A phenylalanine on a loop near the start of the chain marks this site on arsenite methyltransferase from the Patescibacteria group. The partner is a helical minibinder of 71 residues. All structures and binding effects here are computed, not measured, and may be mistaken.

Target sequence, possibly a single domain: MDLPNFTDPETNVRELGIYEGMRIADLGAGVGAYMIPLARRVGATGRVYAVEVQKEFLANIKSAADKEGLSNVEVLWGDIEHLGGTTIQDASIDAVVISNVLFQAEDKPGLLGEAKRILKSGGKLLLVDWKESFGNVGPTKDAVVSITSARTLCDQAGFVEKREFSAGAHHYGIVLFKP

Starting binder: MDIIEKYKKELQKAKTEEEFKKIKMKGLDEAADYGDKNLSKHGKYALIDELMDLINKEKDELKKRLEEEKK

Co-folded model of the target and the binder:
């Protein structure tokens, strides 16, 4: 089978080195594709915070978590592009996921600043986004945030890159940390 | 209607990798078009993300079915 592999949350979350008990925030959680693999890996003593600006997404995420028997998911209504907008306390999160959100964000420095604010020192950021246009399925050419641009934005926000990985045929992945 | 439910059923019916690929591409095109006409920008990409996740899962299931047929 020679089908391009799309980005896969189950595979990508392995890059975070998740341990039981971690507190992880998914910024711009959408339909919650990362919520399930994250919640399973952090276990009953950990927590996943799914942050979204649209309340309908939060209700759907909570329903999906209930269907999967996952009691360690907390949904938060918040503006992920504004400092303090997630309502998560400073330096309280072990890892943040930002997937297919950076290209959509109007205030990209604000998004990354909020991610950094909530992370503990040494905490990790998993950044996944489109590396190219892909028909009408992905971003338009001028909306693509190249990996070079993503690196610059993250560096300016104060993150340090640990490594790059392939997050599927049309996506890049970067693991970074808050010093 | 639910594009995700429709294409889950269609992908589960695929008997070959070529058939799966055709259904996959049709589903992505339909989801993108639906999103452009009916959803916010964020909503469109959330739907596409959900469909991509379904496609990855059903691709794994297809591989299992094809391996079982070789027994």
């Amino acid at each position: 089978m020679d089908l391009p592999n799309f980005t896969d949350p189950e595979t990508n979350v392995r890059e975070l080195g998740i341990y039981e008990g971690m507190r992880i925030a998914d910024l711009g959680a959408g339909v919650g594709a990362y919520m399930i693999p994250l919640a399973r890996r952090v276990g009953a003593t950990g927590r996943v915070y799914a942050v979204e600006v649209q309340k309908e997404f939060l209700a759907n995420i909570k329903s999906a978590a209930d269907k999967e028997g996952l009691s360690n998911v907390e949904v938060l209504w918040g503006d992920i592009e504004h400092l303090g907008g997630t309502t998560i306390q400073d330096a309280s999160i072990d890892a943040v996921v930002i997937s297919n959100v950076l290209f959509q964000a109007e205030d990209k420095p604000g998004l990354l600043g909020e991610a950094k604010r909530i992370l503990k020192s040494g905490g990790k950021l998993l950044l996944v986004d489109w590396k190219e246009s892909f028909g009408n399925v992905g971003p338009t050419k001028d909306a693509v945030v190249s990996i070079t641009s993503a690196r610059t934005l993250c560096d300016q926000a104060g993150f340090v890159e640990k490594r790059e990985f392939s997050a599927g045929a049309h996506h890049y992945g970067i693991v970074l940390f808050k010093p | 209607m639910d594009i995700i439910e429709k294409y889950k059923k269609e992908l589960q019916k695929a008997k070959t990798e070529e058939e799966f690929k055709k259904i996959k591409m049709k589903g992505l095109d339909e989801a993108a078009d639906y999103g452009d006409k009916n959803l916010s920008k964020h909503g469109k990409y959330a739907l596409i993300d959900e469909l991509m996740d379904l496609i990855n899962k059903e691709k794994d299931e297809l591989k299992k079915r094809l391996e079982e047929e070789k027994k």

That phenylalanine is the target's F6, and the binder faces it with its second and third helices. Every replacement is made in the binder, and each round is compared with the working design, the best one so far.

Problem: M25 on helix 2 grazes target F134, and E50 on helix 3 rests on target V31. What does M25F/E50T do?

Solution: Predicted binding is greatly reduced. The phenylalanine still only grazes F134, and the threonine hardly reaches V31. The shorter side chain may cover valine poorly, though either replacement could be responsible.

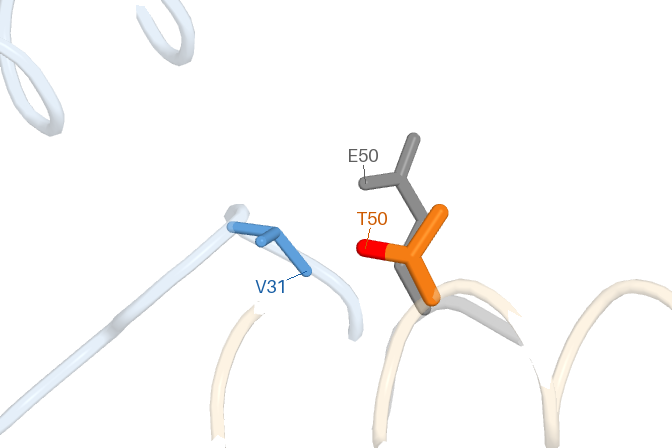
E50T beside target V31, with the old side chain gray, the new one orange and target residues blue. Dashes in these pictures mark polar contacts in a single prediction; the text follows the consensus of the predictions, so the two can differ.

Problem: On helix 2, F20 lies against target L3 and A32 against target N136. How does F20I/A32N fare?

Solution: It is far inferior by the score. The complex cannot be placed reliably, so no contacts are available to explain why.

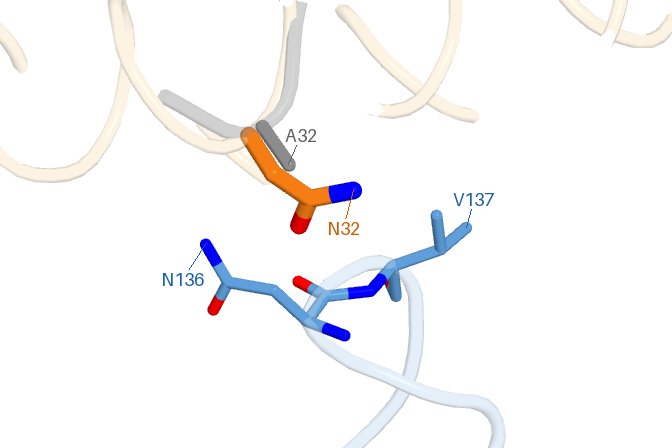
A32N, laid onto the earlier design's pose, near target N136 and V137.

Problem: E50 touches target V31, while M52 on helix 3 meets target F6 and W130. What follows from E50R/M52I?

Solution: The modelled interaction gets weaker. Both positions keep their partners, but binder N56 loses its hydrogen bond to the F6 backbone. Branched isoleucine may fit between the rings less comfortably than flexible methionine, although the charge reversal could also matter.

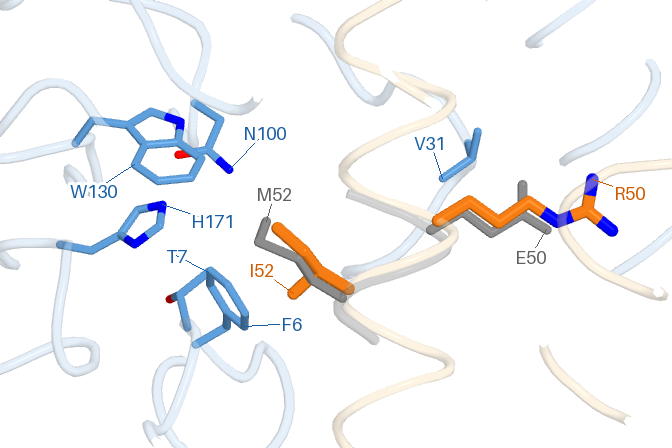
M52I and E50R with target F6, V31 and W130.

Problem: K24 on helix 2 leans on target F6, and K41 on helix 3 leans on target Q104. What happens with K24E/K41P?

Solution: Predicted binding is improved, and this becomes the working design. Glutamate keeps the F6 contact, proline only brushes Q104, and some hydrogen bonds elsewhere disappear. The contacts do not explain the gain; proline may suit the beginning of the helix.

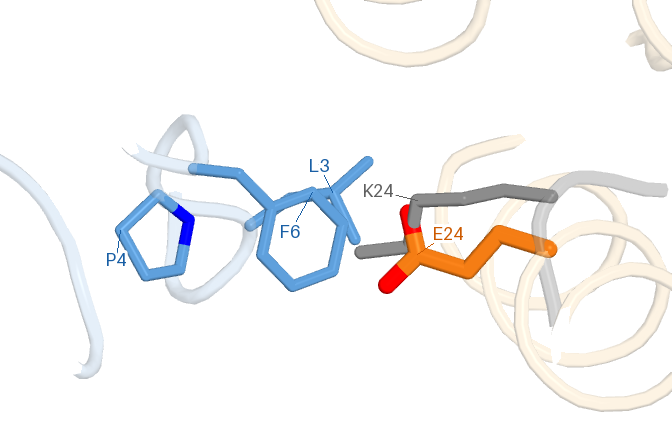
K24E near target L3, P4 and F6.

Problem: On helix 3, Y45 spans target F103, Q104 and G138, and I55 touches target F6. What is the effect of Y45W/I55V?

Solution: The modelled interface deteriorates sharply. Tryptophan keeps F103 and G138 but loses Q104, while valine still meets F6. The larger ring may fit awkwardly, or the smaller valine may cover less.

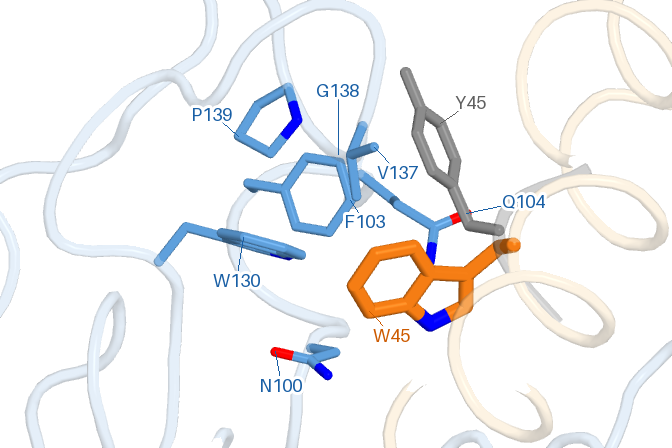
Y45W among target F103, Q104 and G138.

Problem: Y45 has those same partners, and N56 on helix 3 touches target N5 and F6 while hydrogen-bonding to the backbone of F6 and T7. How does Y45Q/N56L compare?

Solution: It is predicted to bind much more weakly. Glutamine misses G138, leucine lies against target D8, and helix 2 loses contacts with L3 and F6. Leucine's side chain cannot form hydrogen bonds, which probably loosens the target's opening loop.

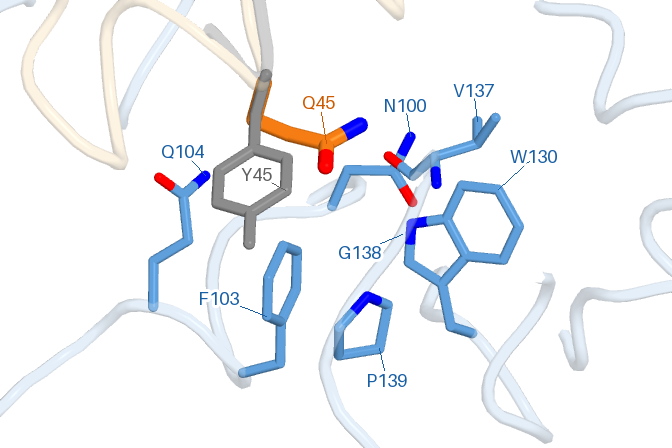
Y45Q near target F103, Q104 and G138.

Problem: D36 on helix 2 hydrogen-bonds to target N136, and A46 on helix 3 sits against target F57. What comes of D36H/A46M?

Solution: The modelled interaction gets much weaker. Histidine finds no lasting partner, and binder K44 also loses a bond to N136. Methionine adds target G30 and V31, but may crowd a space suited to alanine.

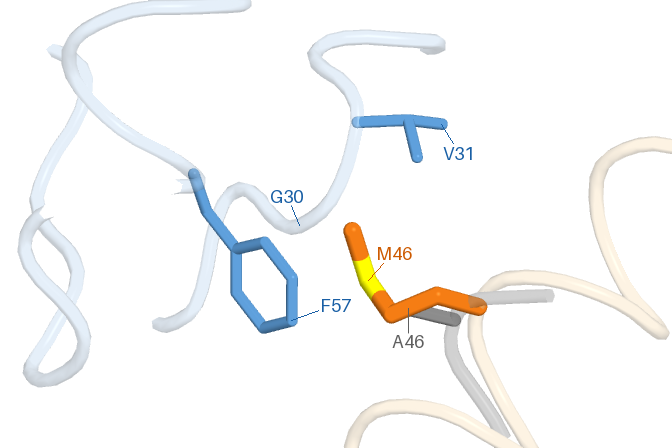
A46M beside target G30, V31 and F57.

Problem: Y45 covers target F103, Q104 and G138. Along the same helix, D49 hydrogen-bonds to target N100 and D60 skims target N5. What does Y45D/D49E/D60K bring?

Solution: Predicted binding is reduced. The new aspartate bonds to Q104 but gives up the ring's packing, glutamate trades N100 for faint contact with target V31 and A33, and lysine has no regular partner. Lost packing and the lost N100 bond may both contribute.

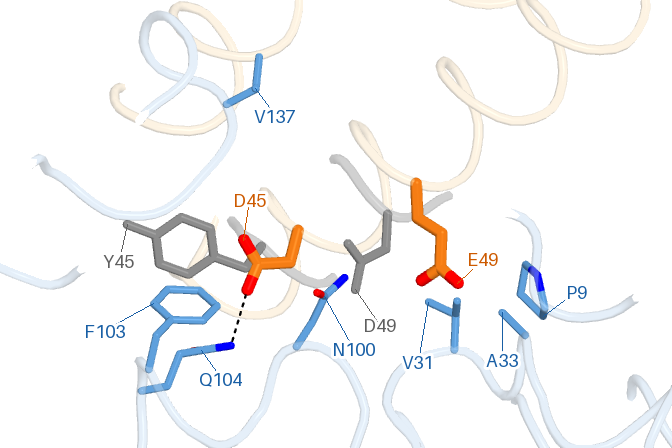
Y45D and D49E near target N100, F103 and Q104.

Problem: E17 on helix 2 touches target M1 and L3, D36 bonds to target N136, and D53 on helix 3 skims target T7, P9 and A33. Where does E17M/D36R/D53L land?

Solution: The modelled interface improves, and all three replacements are kept. Leucine settles onto P9 and A33, nonpolar residues that plausibly prefer it to a charge. Methionine makes only light contact and arginine none that lasts, so D53L is the likeliest, though unproven, contributor. The N136 bond appears dispensable.

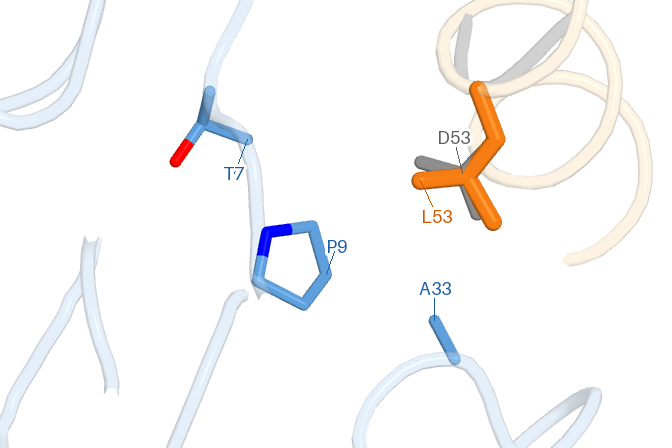
D53L with target T7, P9 and A33.

Problem: H42 on helix 3 hydrogen-bonds to target E52 and Q104 and touches Q54 and F57. Binder N56 holds the backbone of target F6 and T7. What about H42Y/N56S?

Solution: This variant is far inferior by the score. Tyrosine keeps the E52 bond but not the one to Q104. Serine scarcely reaches F6, and binder E24 and I55 lose that ring too. Serine is probably too short to hold the loop.

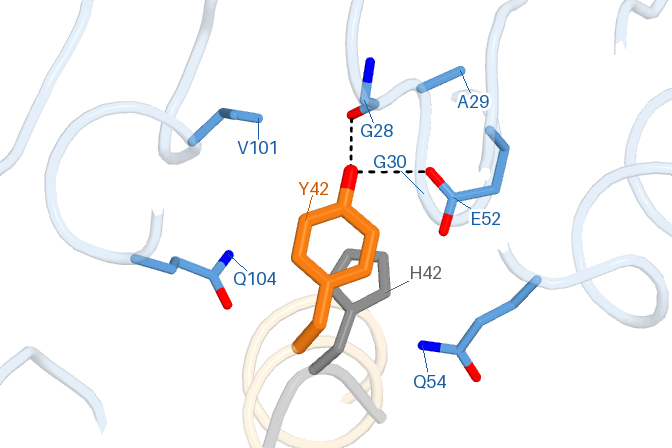
H42Y near target E52, Q54 and Q104.

Problem: E24 rests on target F6, and Y45 on target F103, Q104 and G138. What results from E24D/Y45E?

Solution: The design is predicted to bind more weakly. Aspartate falls short of F6, and the new glutamate misses G138. Both positions may need the reach they had.

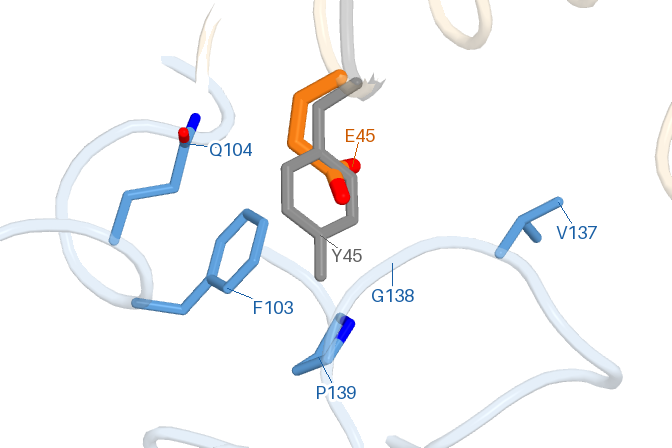
Y45E beside target F103, Q104 and G138.

Problem: With Y45 on its usual patch, M52 touches target F6 and W130, and I55 touches F6. How does Y45K/M52L/I55L perform?

Solution: The modelled interface deteriorates. Both leucines keep their partners, but lysine shifts to target N100, V101 and Q104, and binder H42 loses target E52. Leaving F103 and G138 uncovered is one plausible cost.

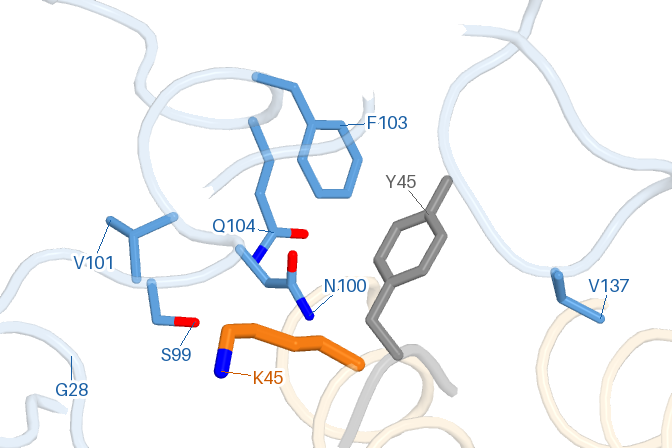
Y45K among target N100, V101, F103 and Q104.

Problem: On helix 2, E24 meets target F6, and L28 bridges target F6 and V137. What does E24D/L28G do?

Solution: Predicted binding is reduced. Aspartate just brushes F6, and glycine just brushes V137. Removing leucine probably leaves a nonpolar gap, and glycine also tends to destabilize helices.

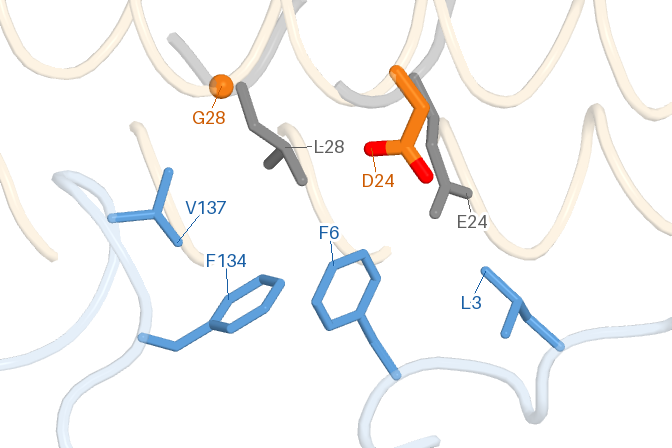
L28G and E24D near target F6 and V137.

Problem: On helix 3, M52 meets target F6 and W130, N56 bonds to the backbone of target F6 and T7, and K63 to that of target L3. How does M52I/N56L/K63L fare?

Solution: The modelled interaction gets weaker. Isoleucine loses W130, the leucine at 56 moves to target D8, and the one at 63 has no steady partner. Giving up backbone hydrogen bonds is a likely cause.

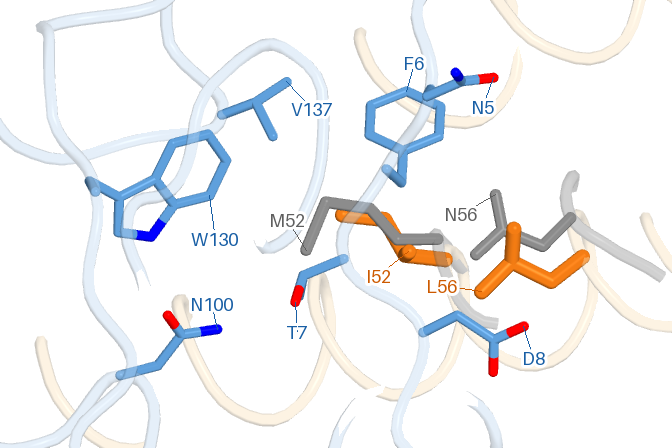
N56L and M52I near target F6, T7, D8 and W130.

Problem: D49 hydrogen-bonds to target N100, and M52 lies against target F6 and W130. What follows from D49L/M52F?

Solution: It is inferior by the score. Leucine exchanges the N100 bond for contact with target P9, and phenylalanine adds target T7 and V137. The extra nonpolar contact may not repay the lost bond, or the ring may be too bulky.

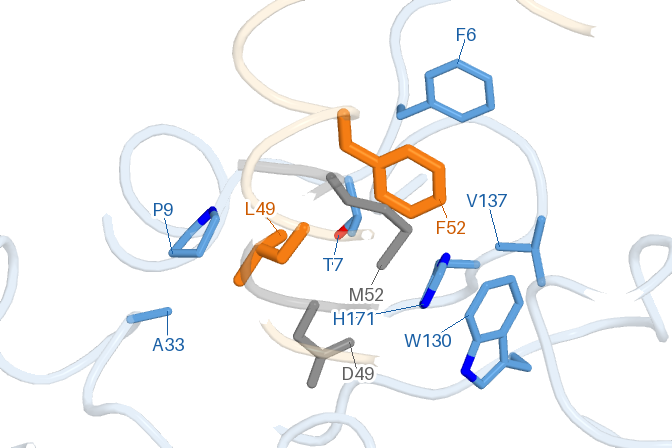
M52F and D49L with target F6, P9, W130 and V137.

Problem: M17 lightly touches target M1 and L3, and G43 on helix 3 lightly touches target Q54 and F57. What happens with M17R/G43H?

Solution: The variant is predicted to bind more tightly and becomes the working design. Arginine lies along M1 and L3 and bonds to the M1 backbone. Histidine meets Q54 and F57 and bonds to target E56. Each adds packing and a hydrogen bond, so either could account for the gain.

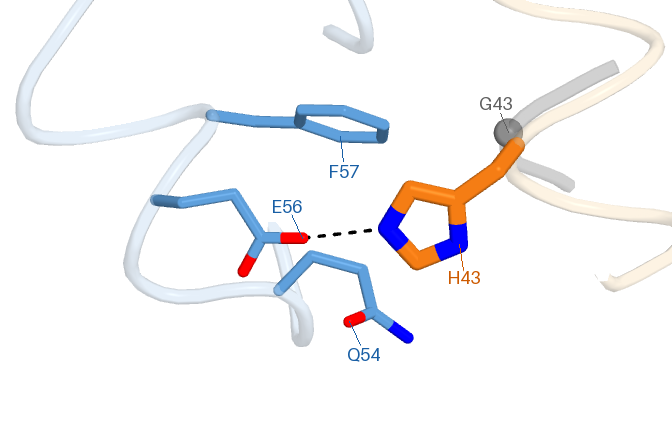
G43H beside target Q54, E56 and F57.

Problem: F20 touches target L3, Y45 covers target F103, Q104 and G138, and N56 holds the backbone of target F6 and T7. What is the effect of F20M/Y45T/N56L?

Solution: Predicted binding is greatly reduced. Methionine lets go of L3, threonine reaches only Q104, and leucine again lies against target D8. The cost is probably shared between lost ring packing and lost backbone bonds.

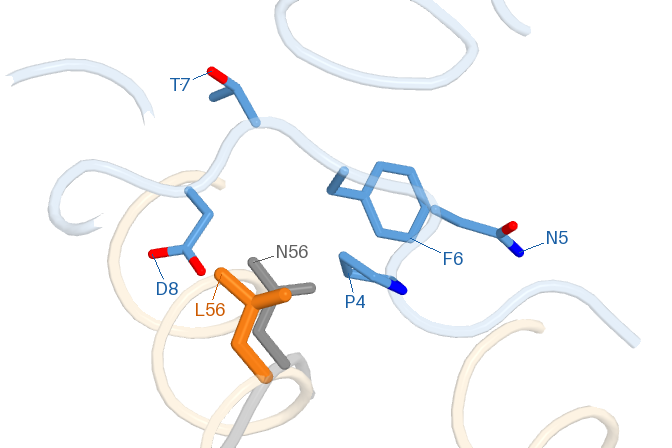
N56L near target F6, T7 and D8.

The best design overall differs from the start by E17R/K24E/D36R/K41P/G43H/D53L. It is far superior by the score, and its interface is predicted with confidence.

Final binder: MDIIEKYKKELQKAKTREEFKKIEMKGLDEAADYGRKNLSPHHKYALIDELMLLINKEKDELKKRLEEEKK

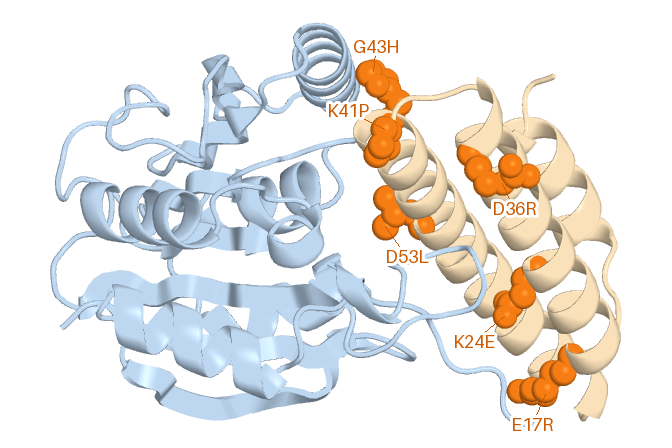
The whole final complex, with the target pale blue, the binder pale orange and side chains that differ from the start as orange spheres.

Because replacements always come in groups, this target's preferences are inferences. The predictions favor surrounding target F6 with binder L28, M52, I55 and a side chain at 24 with glutamate's reach. They favor asparagine at 56 to bond to that loop's backbone, with R17, F20 and K63 holding the target's M1 and L3.

Along helix 3, they favor tyrosine at 45 across target F103, Q104 and G138, aspartate at 49 for target N100, and nonpolar leucine at 53 over target P9 and A33. Histidines at 42 and 43 suit target E52, Q54, E56 and F57, with a small alanine at 46.

The predictions argue against removing the binder's backbone-bonding side chains, shortening those around F6, or exchanging Y45 or M52 for any alternative tried. Bulk that merely touches more of the target, as at 46 and 52, is no assurance of stronger predicted binding.